Interviewer: The target is the Polymerase beta nucleotidyltransferase domain-containing protein from Thermodesulforhabdus norvegica.
Target sequence: MDKERGLQAAIDILKERGAKRIVLFGSTAKGTHGRHSDIDLACEGIPPAQFFKVLGELLFTTGESIDLVDMREVKGTLRRRIEREGVLLYETK
Starting binder sequence: QLSELMRRRIAEFREQVSEFSEEEARKIGFKAFRTAARESGELSRESMKEARRLAEEVVEEYNQ

Predicted starting complex, target first:
Amino acid sequence: MDKERGLQAAIDILKERGAKRIVLFGSTAKGTHGRHSDIDLACEGIPPAQFFKVLGELLFTTGESIDLVDMREVKGTLRRRIEREGVLLYETK
Amino acid sequence: QLSELMRRRIAEFREQVSEFSEEEARKIGFKAFRTAARESGELSRESMKEARRLAEEVVEEYNQ
């Protein structure tokens, strides 16, 4: 699965699992990624009890190296980076 | 030393590790702990080794 299709599959999985907001950040958001770069995603709305199940689904379904963070648990420098550099991929109304 | 995010992820992983095969759990744990280390500003060769060690330790504890 190529990276663009893998990213779309990840978005679909996160939406299916209840994500209310999905933001792409890191090197992929900045267009500096290599073929082996992680896809860095931040989301809101995934229950903590499902975090590892969702992460596993992302990794094994897409075959991509995906980092997932929950925006409700992110603070400080990382939060500011995501807010400054992130690309909004999905948000419910 | 460990960030609040890292500590929370470790605790959550210990509660959820039984949902995965051993191979799956190691990969998922390593990825999650590496992400927490990176986002706390502590990403280094040493923190990557620690993330892998912690993931393996949790999986081994579950299998024993």
Every structure and binding effect discussed here is computed; none has been measured. The first mutation is R9P, in the binder's first helix. What does it do?

Designer: It is predicted to be harmless, so the starting sequence remains the working design. R9 lies against the target's F51 and F52 and forms a salt bridge with the target's E73. P9 keeps only the contact with F52. Elsewhere, the binder's Q16 picks up Q50 and the backbone of F51, while E12 and F20 lose their contact with F52. Those gains may offset the lost charge pair, though proline is usually a risky guest inside a helix.

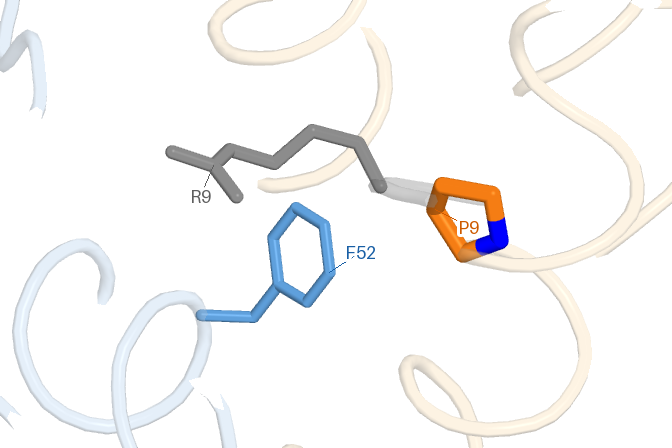
Close-up of R9P with the target's F52, showing the old side chain in gray, the new one in orange and the target in blue, with the old binder laid onto the new pose. Here and below, any dashes link polar atoms that lie close in one sampled model; the discussion ignores those that don't recur across predictions.

Interviewer: Next is F13Y, also in helix 1. What happens when that ring gains a hydroxyl?

Designer: Very little: the modelled interface holds steady, and the working design is unchanged. F13 rests on the target's F52, and Y13 does the same. Q16 gains contacts with Q50 and with the backbones of F51 and K53, but F20 lets go of F52. Tyrosine keeps the aromatic ring, which probably explains why the swap is tolerated.

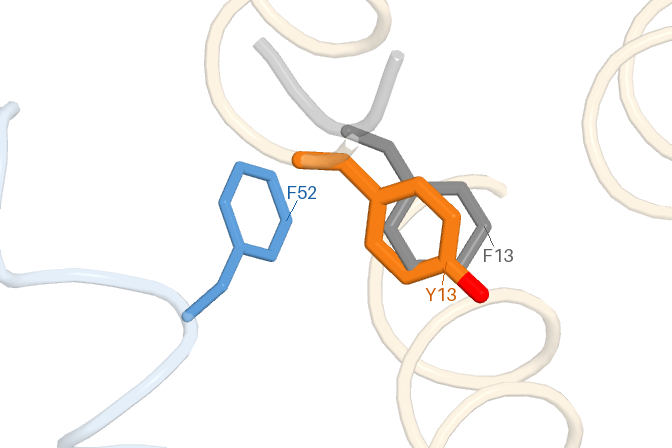
Close-up of F13Y beside the target's F52.

Interviewer: Then L5K, near the start of helix 1, close to the target's E73. Does a positive charge pay off there?

Designer: No real change is predicted, and L5 stays in the working design. L5 touches E73 through packing alone. K5 still packs there and adds a side-chain hydrogen bond to E73's backbone, yet no salt bridge appears. Meanwhile the binder's R9 loses its own salt bridge with E73. The new lysine may simply be competing with an arginine that already serves the same acid.

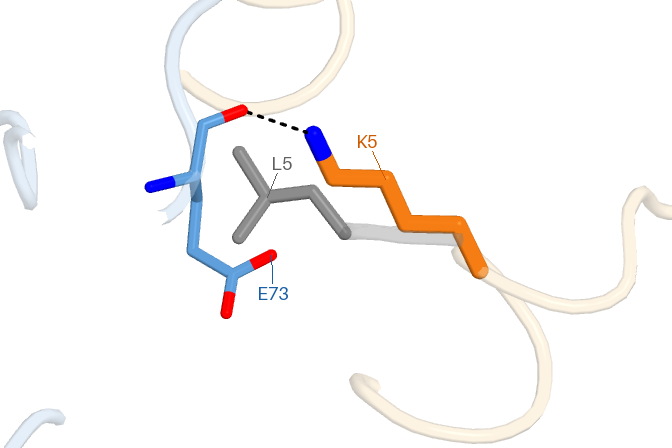
Close-up of L5K beside the target's E73, with the old binder laid onto the new pose.

Interviewer: Q16A comes next, in the second half of helix 1. What does Q16 do, and can alanine stand in for it?

Designer: This mutation is predicted to be harmful, so Q16 stays. Its side chain hydrogen-bonds to the backbone of the target's P48 and packs against A49 and F52. A16 retains only a faint contact with F52. Alanine is too short and has no polar group to replace that hydrogen bond, which is the likely reason for the decline.

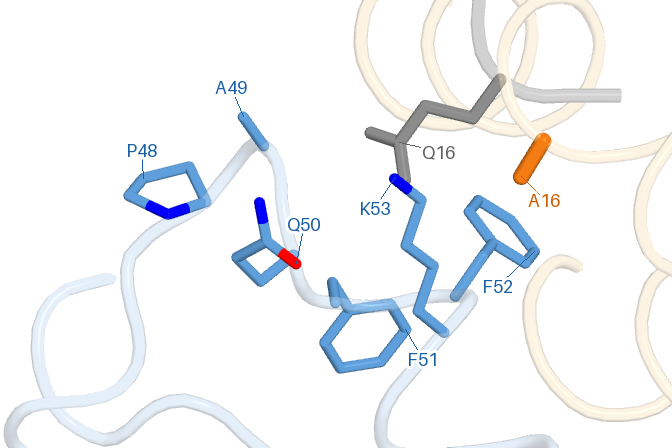
Close-up of Q16A with the target's P48, A49, Q50, F51, F52 and K53.

Interviewer: Now E24L, at the start of the binder's second helix. E24 sits on the target's F60, so how does a greasy side chain fare?

Designer: The modelled interface deteriorates, and E24 is kept. E24 packs on F60, presumably through the carbon part of its side chain. Leucine looks like a natural partner for a phenylalanine, but the model cannot place L24 with any certainty. The contacts therefore don't explain the loss; they show only that the expected greasy contact isn't reliably formed.

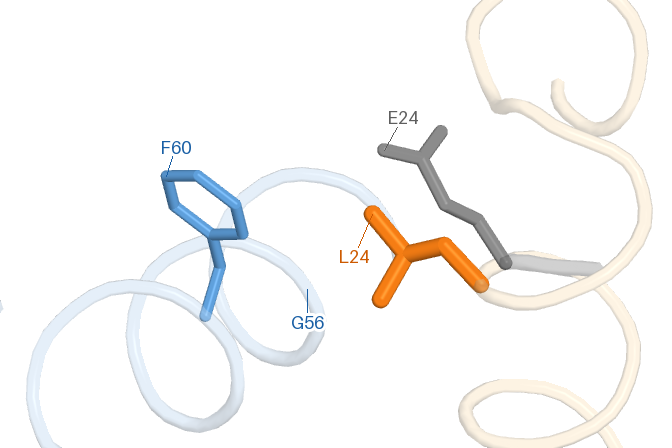
Close-up of E24L with the target's G56 and F60.

Interviewer: R8F returns to helix 1, again near E73. What does replacing this arginine with an aromatic do?

Designer: It is predicted to be harmless, and the working design keeps R8. In this model R8 makes only marginal contact with the target's E73, and F8 does no better. With so little at stake on either side, a neutral result is unsurprising.

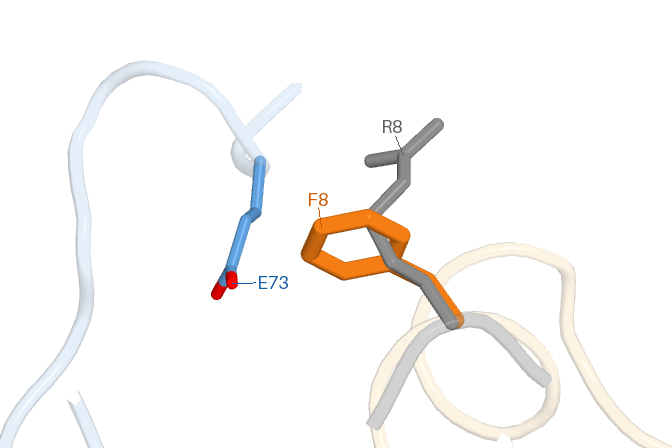
Close-up of R8F beside the target's E73.

Interviewer: A32G is in the middle of helix 2, facing F52. It removes a single methyl group. What follows?

Designer: The modelled interface improves by a large margin, and G32 joins the working design. A32 packs on the target's F52, whereas G32 only grazes F51, F52 and L55. Around it, the binder's F33 now reaches F52, E12 reaches P48, and Q16 gains a hydrogen bond to K53's backbone. The price is R9's salt bridge with E73 and K31's contact with L55. My inference is that the smaller residue lets the helix settle better against the target, even though glycine usually makes a helix less stable.

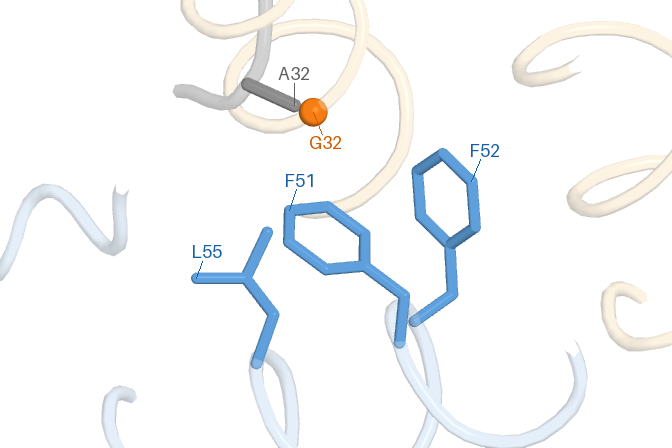
Close-up of A32G with the target's F51, F52 and L55.

Interviewer: The following design carries two mutations in helix 2, K31H and E39K. How does the pair do?

Designer: The pair is predicted to be harmful, and neither mutation is carried forward. K31 has salt bridges with the target's D38 and D67 and a hydrogen bond to S65; H31 keeps only packing, on L59 and S65. E39 hydrogen-bonds to D70's backbone through its side chain and pairs backbone to backbone with K75; K39 has neither, and packs on V69 and L78. Lost charge pairing at 31 is a plausible cause, but this design can't separate the two changes.

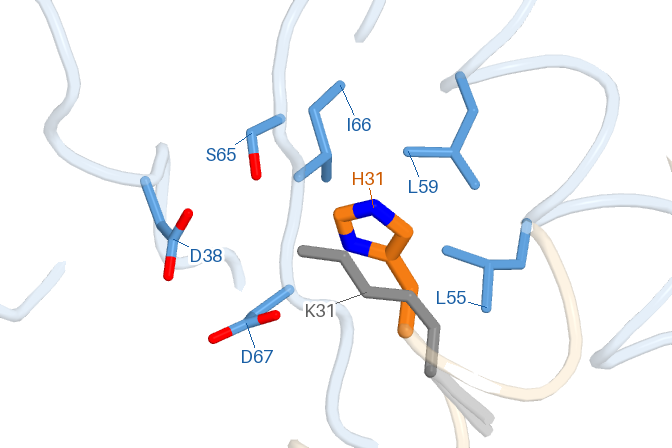
Close-up of K31H with the target's D38, L55, L59, S65, I66 and D67.

Interviewer: Another pair: L5K again, now with E39D. The second keeps the negative charge and shortens the side chain. Is that gentle enough?

Designer: The modelled interface deteriorates badly, and the working design stands. K5 barely meets the target's E73 and V74. D39 packs on V69 and L78 but gives up E39's hydrogen bonds with D70 and K75. L5K alone is predicted to be harmless in the starting sequence, which casts suspicion on E39D. Still, the background has changed since then, so the blame isn't settled.

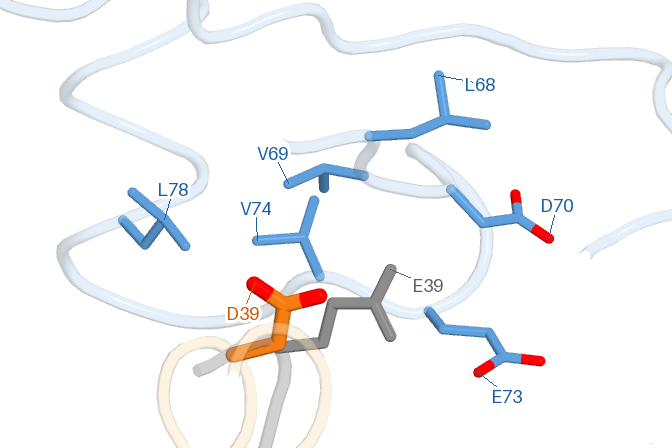
Close-up of E39D with the target's L68, V69, D70, E73, V74 and L78.

Interviewer: Back to position 13 with F13W. Tyrosine makes no difference there, so what about a larger aromatic?

Designer: It is predicted to be strongly harmful, and F13 remains. The listed contact doesn't change at all: W13 packs on the target's F52, just as F13 does. Tryptophan's extra bulk is the obvious suspect, since tyrosine, much closer in size to phenylalanine, is tolerated. The contacts themselves don't show where any crowding occurs.

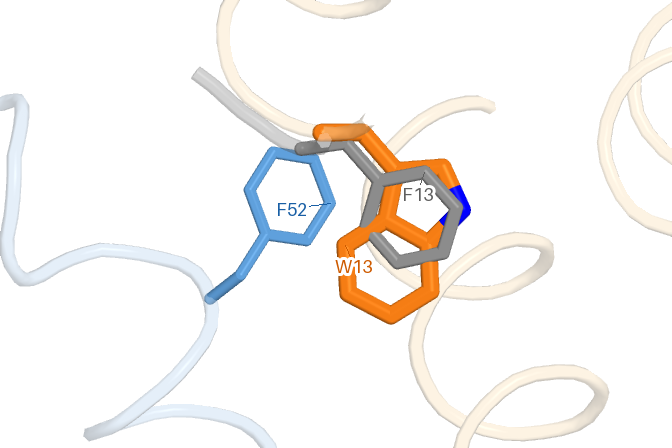
Close-up of F13W beside the target's F52.

Interviewer: Two neighbours in helix 2 change together next, K27I and I28V. What does the model make of them?

Designer: The modelled interface improves, and both mutations enter the working design. I27 packs on the target's F60, as K27 does. V28 keeps F52 and F60 and exchanges G56 for L55. The binder's F20, in the loop between the helices, gains contacts with G56 and F60. A greasy residue at 27 suits the aromatic F60 better than a charged one, which may contribute, but the two mutations are never tested apart.

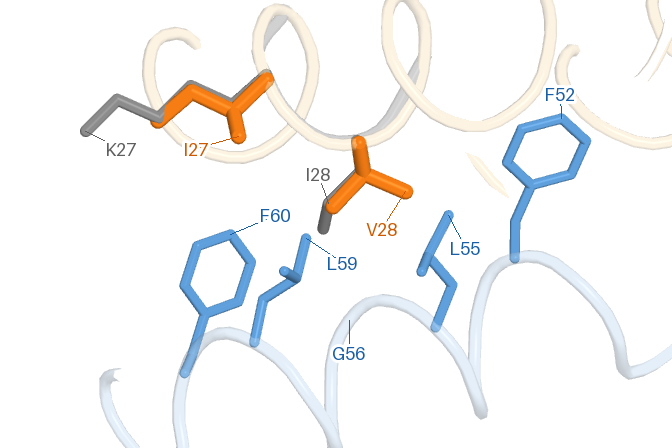
Close-up of K27I and I28V with the target's F52, L55, G56, L59 and F60.

Interviewer: F33Y adds a hydroxyl to F33, the helix 2 residue that touches F52. Is it as neutral as F13Y?

Designer: No, it is predicted to be strongly harmful, so F33 stays. Both F33 and Y33 pack on the target's F52, and no other contact is listed as changing. The added polar group may be poorly accommodated here, but that is a guess; the contacts don't account for so large a drop.

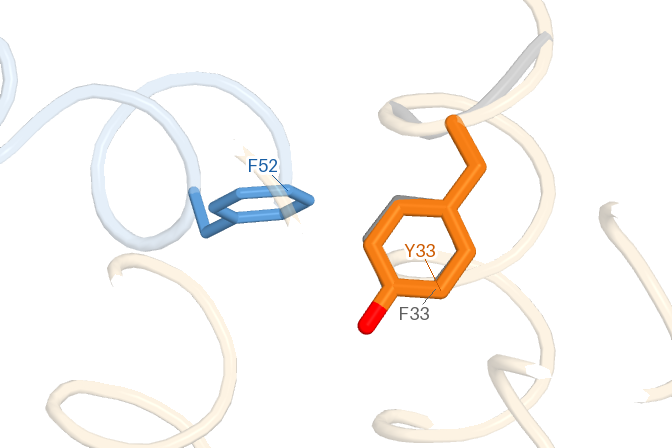
Close-up of F33Y beside the target's F52.

Interviewer: Next, R8H and G32Y together. One alters a charged residue in helix 1, and the other puts a large ring at position 32. What happens?

Designer: The modelled interface deteriorates sharply, and neither mutation is kept. In the current working design, R8 forms a salt bridge with the target's E73, and G32 lies lightly against F51, F52 and L55. Neither H8 nor Y32 can be placed with confidence. A bulky ring where there is barely room for a methyl group is the likelier culprit, although the loss of R8's charge pair may add to the damage.

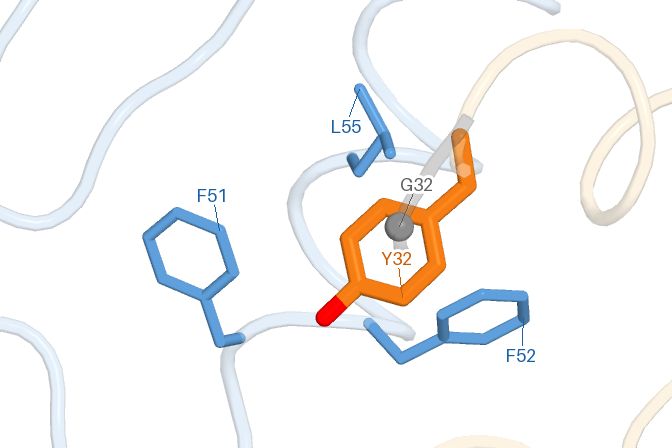
Close-up of G32Y with the target's F51, F52 and L55.

Interviewer: E39L revisits the end of the interface in helix 2, removing the charge altogether. What does that cost?

Designer: Nothing noticeable: it is predicted to be harmless, and E39 is retained. L39 packs on the target's V69 but loses the hydrogen bond to D70's backbone and the contacts with E73 and V74. The binder's R9 regains a salt bridge with E73, while R38 loses its packing on F25. Leucine's greasy contact with V69 may make up for the missing polar ones.

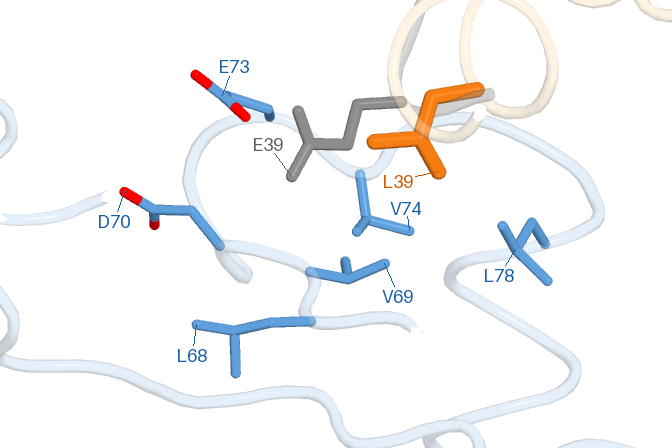
Close-up of E39L with the target's L68, V69, D70, E73, V74 and L78.

Interviewer: Now E39K on its own. Does reversing the charge behave like removing it?

Designer: It doesn't: the modelled interface deteriorates, and E39 stays. K39 packs on the target's L78 and loses V69, E73, V74 and the hydrogen bond to D70's backbone. The binder's K31 also loses its salt bridge with D38. Since uncharged leucine is tolerated, the positive charge itself is a reasonable suspect, with the basic K75 and R81 in this part of the target.

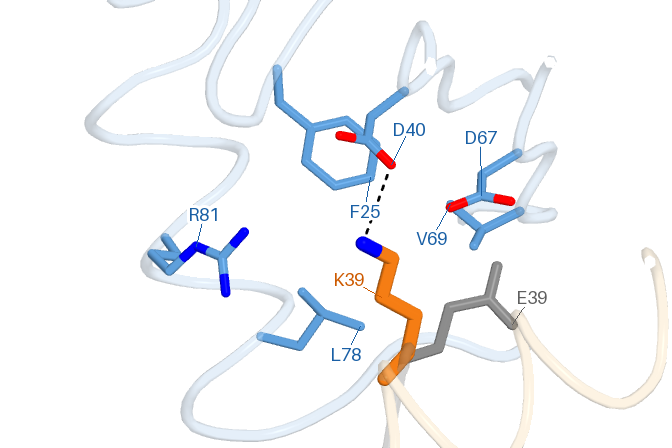
Close-up of E39K with the target's F25, D40, D67, V69, L78 and R81, with the old binder laid onto the new pose.

Interviewer: R9Y replaces the arginine that lies across F51 and F52. How does an aromatic do in that spot?

Designer: It is predicted to be helpful, and Y9 becomes part of the working design. Y9 packs on the target's F51 and F52, the same pair R9 covers. The binder's T35 gains F51 and a hydrogen bond to L68's backbone, and E39 gains packing on D70, while K31 loses its salt bridge with D38. An aromatic ring is a natural match for two phenylalanines, and R9 has no salt bridge to forfeit in this version.

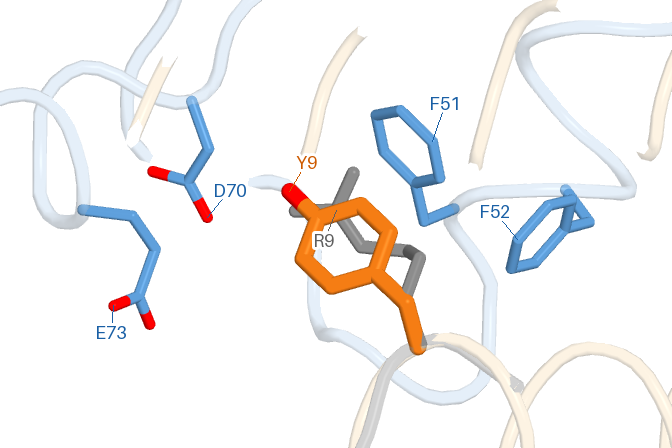
Close-up of R9Y with the target's F51, F52, D70 and E73.

Interviewer: And Y9F, which keeps the ring and drops only the hydroxyl?

Designer: The modelled interface deteriorates, so Y9 stays. F9 still packs on both F51 and F52. The one listed loss is remote, the backbone hydrogen bond between the binder's E39 and the target's K75. The hydroxyl seems to matter, perhaps because this spot is partly exposed to water, but no direct contact proves it.

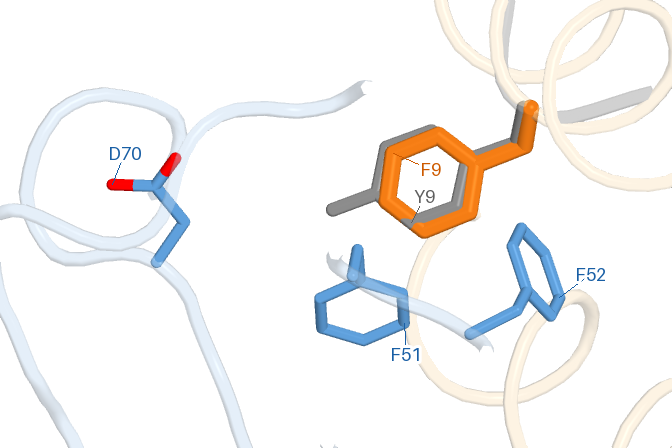
Close-up of Y9F with the target's F51, F52 and D70.

Interviewer: Where does that leave the best design?

Designer: It is the working design as it now stands, with R9Y, K27I, I28V and A32G. Its interface is modelled with confidence, and it is predicted to be far better than the starting sequence.
Final binder sequence: QLSELMRRYIAEFREQVSEFSEEEARIVGFKGFRTAARESGELSRESMKEARRLAEEVVEEYNQ

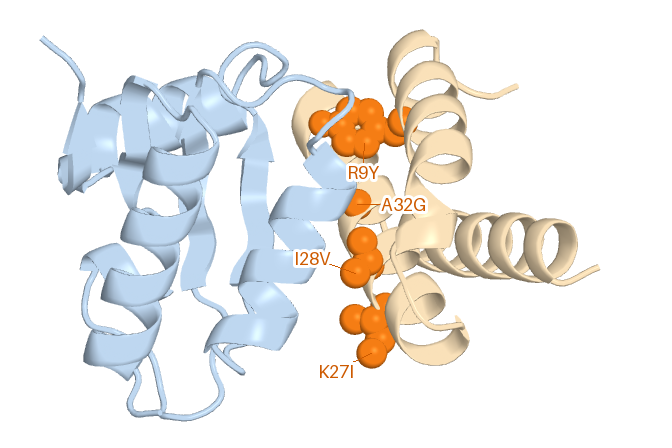
The whole final complex, with the target in pale blue, the binder in pale orange and the side chains that differ from the start as orange spheres.

Interviewer: So what does this target want from a binder?

Designer: The predictions favor a binder built around the target's F52, with F51, L55 and F60 beside it. Position 13 wants a phenylalanine-sized aromatic: tyrosine is tolerated, tryptophan is not. Position 33 wants phenylalanine itself, and position 9 favors tyrosine over arginine or phenylalanine. Isoleucine at 27 and valine at 28 suit the F60 side, though only as a pair. Position 32 should stay tiny: glycine beats alanine, and tyrosine fails in company with R8H.

Polar positions need equal care. Q16 should keep a side chain that can hydrogen-bond to the target's backbone, and E24 is better left alone than made greasy. K31, R34 and R38 face the acidic D38, D40 and D67, so basic residues make sense there, but only K31 is ever changed, and only alongside E39K. At position 39, glutamate or leucine is acceptable and lysine should be avoided; aspartate looks risky, though it is tried only together with L5K. Positions 5 and 8 appear more forgiving, since L5K and R8F are each harmless alone in the starting sequence.